# Nanobody substitutions against UPF0235 protein A3G31_00635

Our target was the bacterial UPF0235 protein A3G31_00635.

Target sequence: MQKTLLKIKVTPRSSKNEVKELSDGVLRIRLTSPPTEGKANEHLVKFLAEIFNIKKSDIRIVSGFKSREKLVEISAKSIQIPTIKKV

Starting nanobody, numbered sequentially: QVQLVESGGGLVQAGGSLRLSCAASGSRFRDIVMGWYRQAPGKERELVAAISSGGRTYYADSVKGRFTISRDNAKNTVYLQMNSLKPEDTAVYYCNFDVVIITGSGVLLEGYWGKGTPVTVSS

The two are predicted to dock like this:
């Protein structure tokens, strides 16, 4: 089973869920959820499953549970993120 | 083309130490999160340690305090120092890293794996 490690930075309390950008190896994501306990993490996993078109069970946060910067393990051969303009 | 070469495995007595190395080529594509996984016979491959380009580390609970991950960014090499080895650390150890590929239509993330280096810890 292929696995991919991804560095993610979450901005909570945003007006919508969106992929903001990918720069310096960090995928920056805005979420509407508040930053409390496990709700942001649950919301992040749900959002990632949706945008990557994979199951929530294929996504595991391995570090940064209480941090806006997280390491996430994805059990997929590869993933494609919709077009993001890189400046 | 991305290639990973692991080295440093072998047979060691319990309580001993080994140092694993993983060298990556083709590093133009990236800001790499690099990790070590292991797989014992009949078990799922598990993440042992990871290190980001910014130096953030992760360790599985079973290895905290005994294993240290480090990286040499100039050489695109990650190291796993394994101390106080136990028989339950016996596994094939694999290094892993991601490649970011920018295409005209989007961004593709692919994970790459080495062939693995076997580690056997005898009692």
């Amino acid at each position: 089973m292929q696995k991919t490690l991804l560095k993610i930075k979450v901005t909570p309390r945003s007006s919508k869920n969106e992929v903001k950008e990918l720069s310096d190896g960090v995928l920056r994501i805005r979420l509407t959820s508040p930053p409390t306990e496990g709700k942001a993490n649950e919301h992040l996993v749900k959002f990632l499953a949706e945008i990557f078109n994979i199951k929530k069970s294929d996504i595991r946060i391995v570090s940064g549970f209480k941090s806006r910067e997280k390491l996430v393990e994805i059990s997929a051969k590869s993933i494609q993120i919709p077009t993001i303009k890189k400046v | 083309q991305v290639q990973l070469v692991e080295s440093g495995g072998g047979l060691v007595q319990a309580g001993g130490s080994l140092r694993l190395s993983c060298a990556a080529s083709g590093s133009r594509f990236r800001d790499i999160v690099m990790g070590w996984y292991r797989q014992a016979p009949g078990k799922e491959r598990e993440l042992v340690a990871a290190i980001s380009s910014g130096g953030r580390t992760y360790y599985a609970d079973s290895v905290k305090g005994r294993f240290t991950i480090s990286r040499d960014n100039a050489k695109n090499t990650v190291y796993l120092q394994m101390n106080s080895l136990k028989p339950e650390d016996t596994a094939v150890y694999y290094c892993n890293f991601d490649v970011v590929i920018i295409t005209g239509s989007g961004v593709l993330l692919e994970g790459y794996w080495g062939k693995g280096t076997p580690v056997t810890v005898s009692s």

Every structure and binding effect here was computed, and none was measured.

## D31N, I102V and G106S

We begin with D31N in the nanobody's CDR1 and I102V and G106S in CDR3, which left predicted binding essentially unchanged. Neither the starting nanobody nor this mutant could be placed reliably on the target, so there were no contacts to interpret. The starting sequence remained the working design.

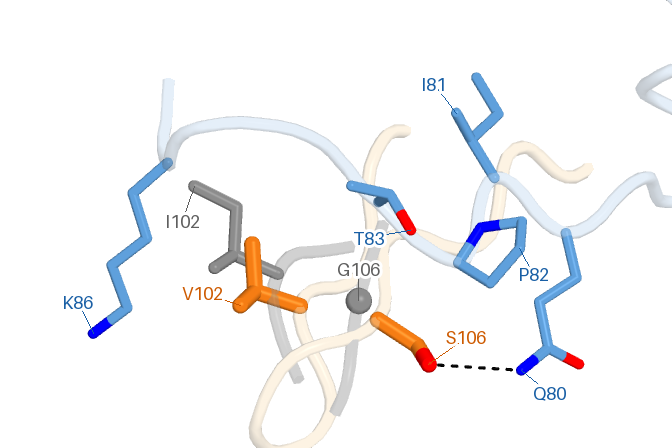
G106S and I102V with target Q80, I81 and T83, showing old side chains in gray, new ones in orange and target residues in blue. Throughout, dashed lines are the polar contacts of just the one model drawn; the text counts only contacts that most of the models share.

## D98S and V107Y

With D98S and V107Y, both in CDR3, the modelled interaction got far stronger. Now we had a defined pose. S98 lay against target L5 and hydrogen-bonded to its backbone. Y107 packed against target L22 and I84, while its backbone paired with target I81.

Removing a charge beside a strand may have helped, as may covering hydrophobic residues with a ring, but we cannot divide the credit. This mutant became the working design.

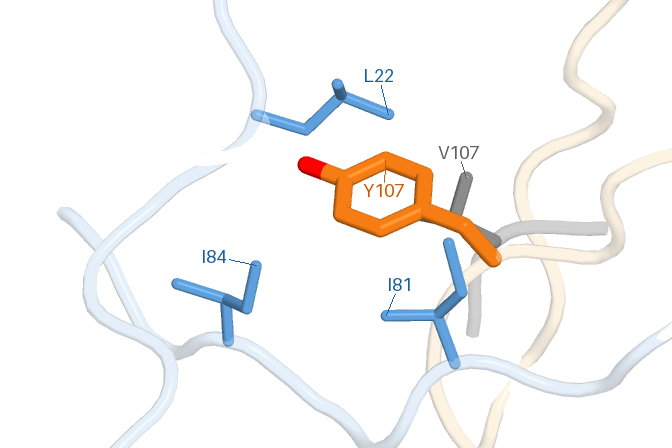
V107Y with target L22, I81 and I84.

## I32T and G106S

Combining I32T with G106S was predicted to be harmless. T32 gave up the isoleucine's contact with target G25, and S106, like the glycine, only grazed target Q80. Both positions seemed peripheral, and neither substitution was kept.

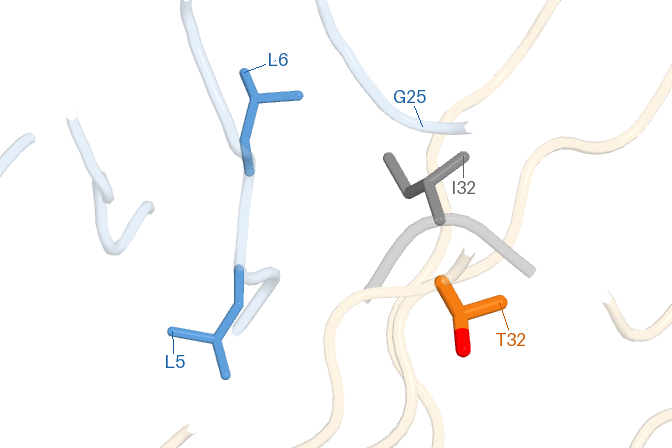
I32T with target L5, L6 and G25.

## I32K and V33Y

The CDR1 pair I32K and V33Y was predicted to weaken binding greatly. K32 left target G25 and merely brushed D24. V33 had rested on target L5 and L6, whereas Y33 met L5, K7 and L71.

Notice the effects elsewhere: binder S53 and G111 lost hydrogen bonds to target D24 and T4, and binder S98 stopped packing against target L5. Perhaps the bulkier side chains pushed the surfaces apart.

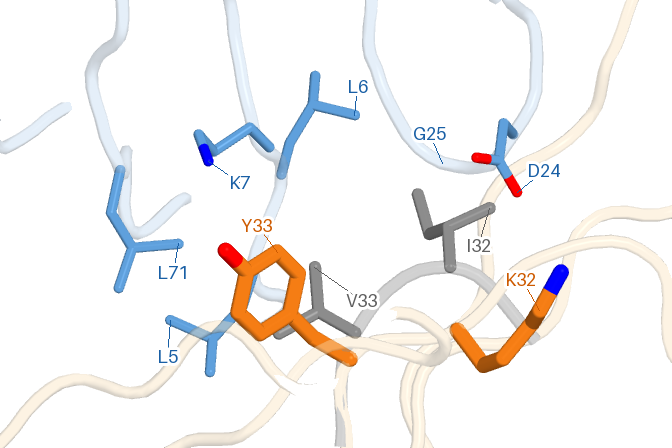
V33Y and I32K with target L5, L6, K7, D24, G25 and L71.

## G106T and L109S

Next, G106T with L109S came out behind in the prediction. T106 gained a hydrogen bond to target Q80. S109 retained its backbone pairing and packing with target I79, but lost the leucine's contacts with target T4 and L6. A hydroxyl may suit this largely nonpolar patch poorly, though the serine was not tested alone.

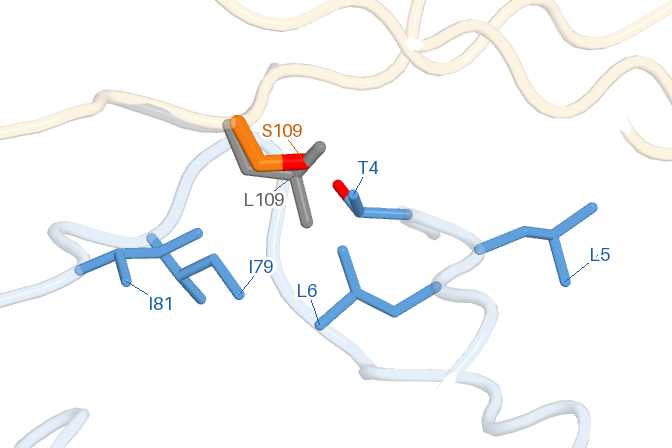
L109S with target T4, L6, I79 and I81.

## A50L and Y107L

When A50L in CDR2 accompanied Y107L, predicted binding was sharply reduced. The pose itself became unreliable. A50 had sat just within reach of target L5 and L71, so leucine may have crowded that space. Losing the tyrosine's packing on target L22 and I84 could also have contributed.

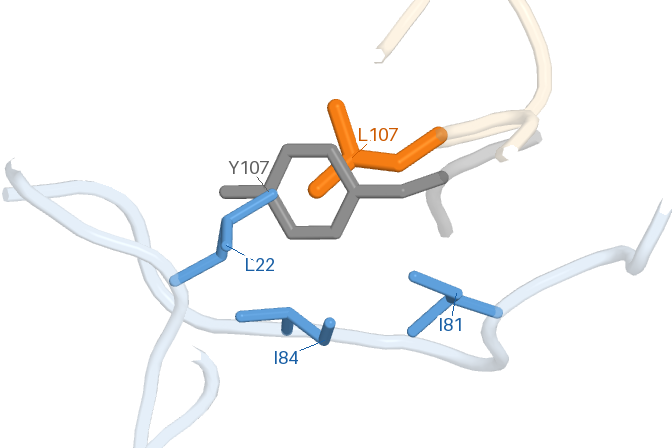
Y107L with target L22, I81 and I84.

## S105A and G106K

S105A and G106K made little difference to predicted binding. The alanine gave up the serine's hydrogen bond to target Q80, while the lysine settled against that same glutamine. Either the changes offset each other or neither mattered much, and the working design stayed.

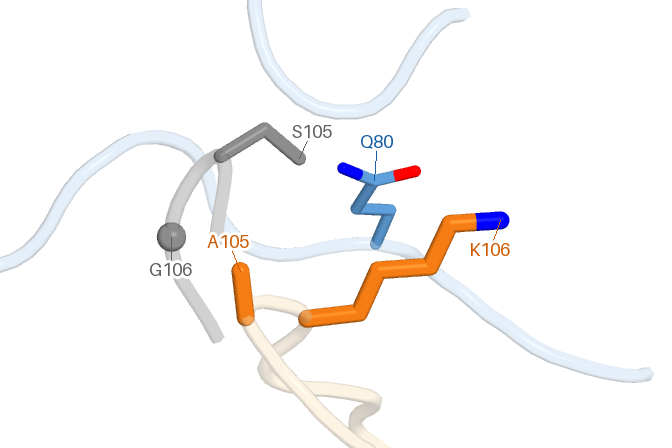
G106K and S105A with target Q80, the old binder laid onto the new pose.

## R56T and Y107N

For R56T in CDR2 together with Y107N, the modelled interaction was about as strong as before. The arginine had packed on target K7 and formed a salt bridge with E69; the threonine instead hydrogen-bonded to K7. N107 lost target I84 but kept the L22 contact and the backbone pairing with I81. Apparently a ring was not essential here. Neither substitution was carried forward.

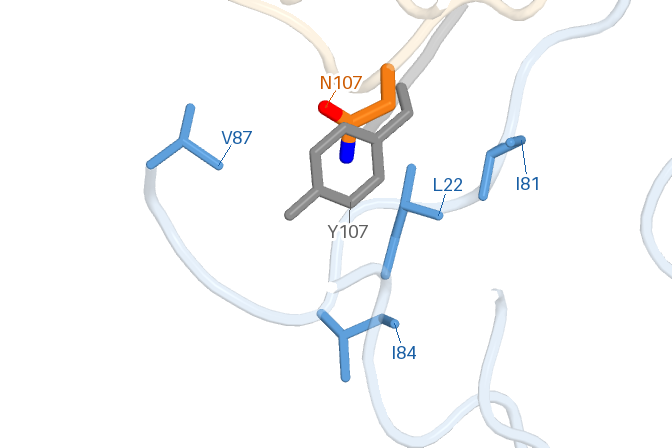
Y107N with target L22, I81, I84 and V87.

## G104S, Y107F and G111S

The CDR3 trio G104S, Y107F and G111S also left predicted binding roughly unchanged. Position 104 still made no lasting contact. F107 stayed paired with target I81 and packed on I84 and V87 rather than L22 and I84. S111 exchanged the glycine's backbone bonds to target K77 for a bond to the K3 backbone and packing on T4. These trades seemed to balance, and none was kept.

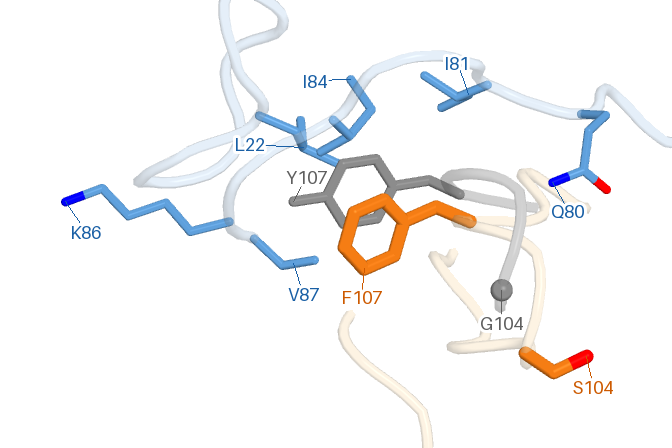
Y107F and G104S with target L22, Q80, I81, I84 and V87.

## G54Y, Y58H and L108N

Together, G54Y and Y58H in CDR2 and L108N in CDR3 were predicted to be harmful. Position 54 still only skimmed target D24, and H58 touched target V62, S63 and L71, as the tyrosine had. N108 lost the leucine's firm contact with target Q80, and binder S53 lost its bond to the target D24 backbone. Those losses could explain the result, as could histidine's smaller, more polar ring.

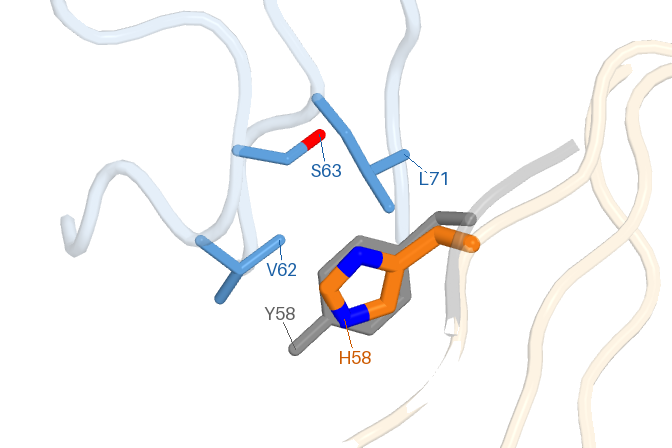
Y58H with target V62, S63 and L71.

## L108R and L109A

The neighboring substitutions L108R and L109A improved predicted binding. Where L108 had packed on target Q80, R108 covered both S78 and Q80, a polar surface that plausibly suited it. A109 kept its backbone pairing and packing with target I79 while giving up T4 and L6.

Remember that S109 had lost those same contacts. So filling that space was apparently unnecessary, at least alongside R108. This mutant became the working design.

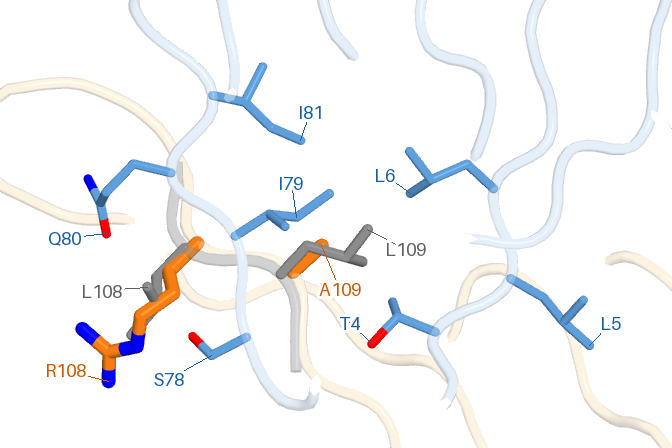
L109A and L108R with target T4, L6, S78, I79 and Q80.

## Y58H, Y107W and A109S

A mutant carrying Y58H, Y107W and A109S came out far behind in the prediction. H58 hydrogen-bonded to target S63 but lost V62. W107 still touched target L22, yet its backbone bonded to Q80 instead of pairing with I81. S109 kept its backbone bond to target I79 but no longer packed there. The large ring may have disturbed the strand pairing, although both other substitutions had already appeared in mutants with weaker predicted binding.

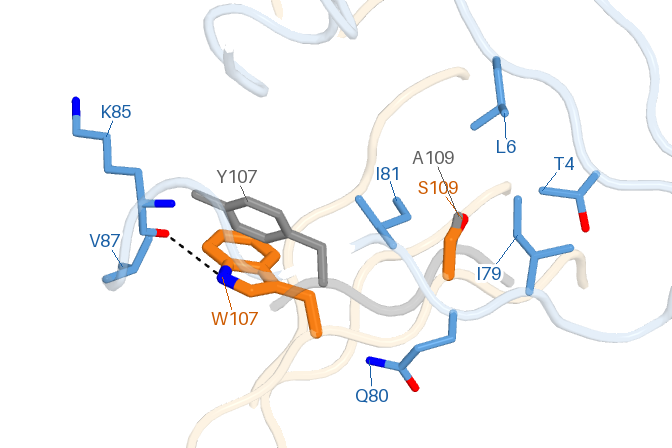
Y107W and A109S with target I79, Q80 and I81.

## S98Q and Y107F

With S98Q and Y107F, the modelled interaction got much weaker. Locally, things looked fine: Q98 kept the bond to the target L5 backbone and added packing on T4, while F107 reached target L27 and I81 as well as L22.

However, binder N96 and G111 lost hydrogen bonds to target K3 and T4. Since F107 had been tolerated in an earlier mutant, the longer glutamine was the likelier cause, perhaps by wedging this region open.

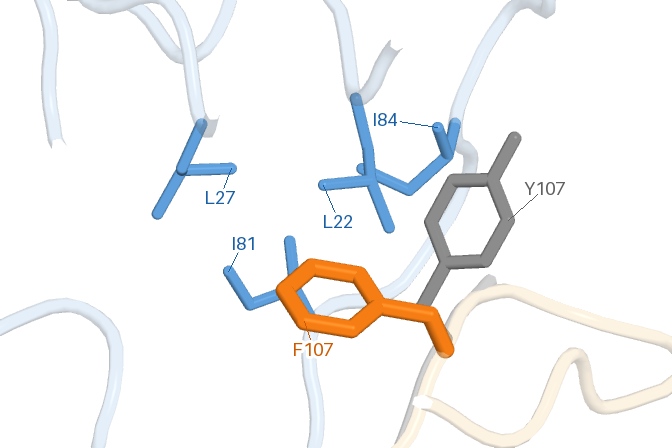
Y107F with target L22, L27, I81 and I84.

## Y107L, A109V and Y112E

Introducing Y107L, A109V and Y112E was predicted to weaken binding substantially. L107 added packing on target I84 and V109 reached target T4 and L6, while E112 lost the tyrosine's faint contact with target K77.

The whole pose shifted, bringing binder D31 near the like-charged target D24 and taking binder Y58 off target L71. That shift may have outweighed the extra packing, but the contacts did not reveal which substitution caused it.

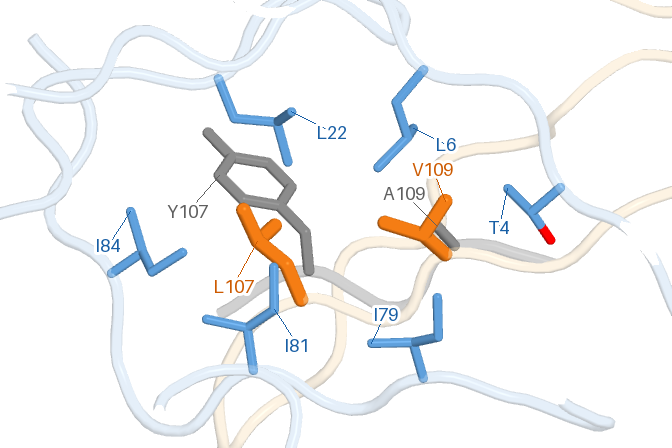
Y107L and A109V with target T4, L6, L22, I79, I81 and I84.

## R56S, T103S and E110T

The combination of R56S, T103S and E110T was predicted to strengthen binding. R56 had bridged to target E69, but also sat near the positive target K7. S56 gave up the salt bridge, removed that likely repulsion and hydrogen-bonded to K7.

S103 bonded to target Q80, which the threonine had only grazed, and T110 added target K77 to the existing S78 contact. Binder R108 also gained hydrogen bonds to target S78 and Q80. This richer polar network was a plausible explanation, and all three substitutions entered the working design.

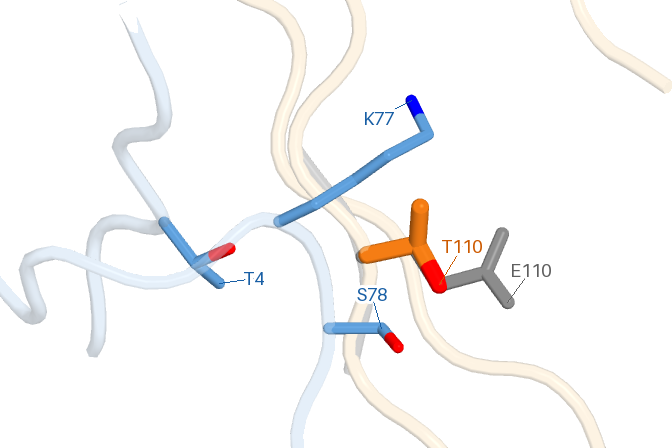
E110T with target T4, K77 and S78.

## I32N and V33I

I32N with V33I had little effect on predicted binding. N32 lost contact with target L6 and G25, while I33 kept target L5 and L6 and exchanged L71 for K7. Binder D31 moved against target D24 and G25, perhaps compensating. Neither substitution was kept.

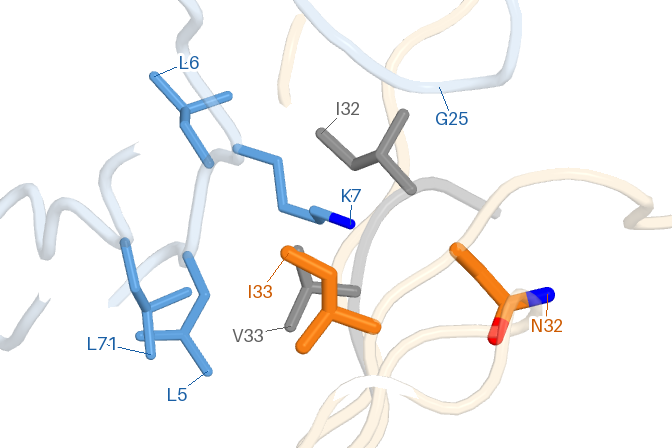
V33I and I32N with target L5, L6, K7, G25 and L71.

## What this target wants from a binder

The best design carried R56S, D98S, T103S, V107Y, L108R, L109A and E110T. Its modelled interface was confident, and its predicted binding far exceeded that of the start.

Final sequence: QVQLVESGGGLVQAGGSLRLSCAASGSRFRDIVMGWYRQAPGKERELVAAISSGGSTYYADSVKGRFTISRDNAKNTVYLQMNSLKPEDTAVYYCNFSVVIISGSGYRATGYWGKGTPVTVSS

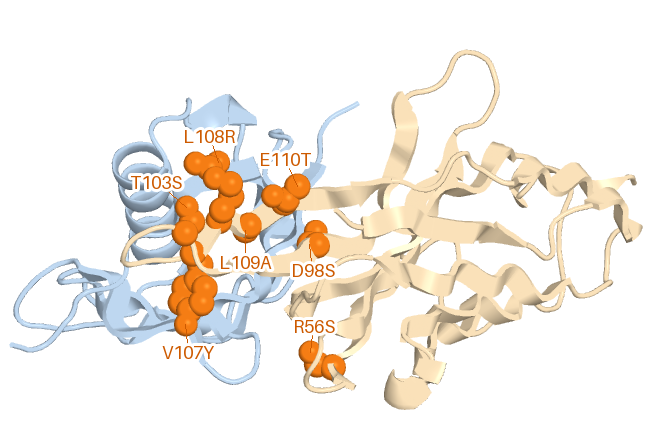
The whole final complex, with the target pale blue, the binder pale orange and side chains that differ from the start as orange spheres.

The predictions favored a CDR3 that paired with the target's backbone, joining binder 107, 109 and 111 to target I81, I79 and K77. Binder N96 and S98 bonded to the backbone of target K3 and L5. Around these anchors, binder V33, L47 and Y58 covered target L5, L6, V62 and L71, while framework Y37, R45 and W113 reached target M1, K3 and E73.

For binder side chains, the predictions favored a small serine at 98, alanine at 109 and a modest aliphatic residue at 33. Tyrosine suited 107, beside target L22, though phenylalanine and asparagine were each tolerated in one combination. Polar residues at 103, 108 and 110 suited target K77, S78 and Q80, and a neutral hydroxyl at 56 suited target K7.

The predictions argued against extra bulk at binder 33, 50 and 98, leucine or tryptophan at 107, histidine at 58 and serine at 109. Each was tested alongside other substitutions, so these cautions remain inferences. Overall, the models favored preserving the backbone hydrogen bonds over adding side-chain packing.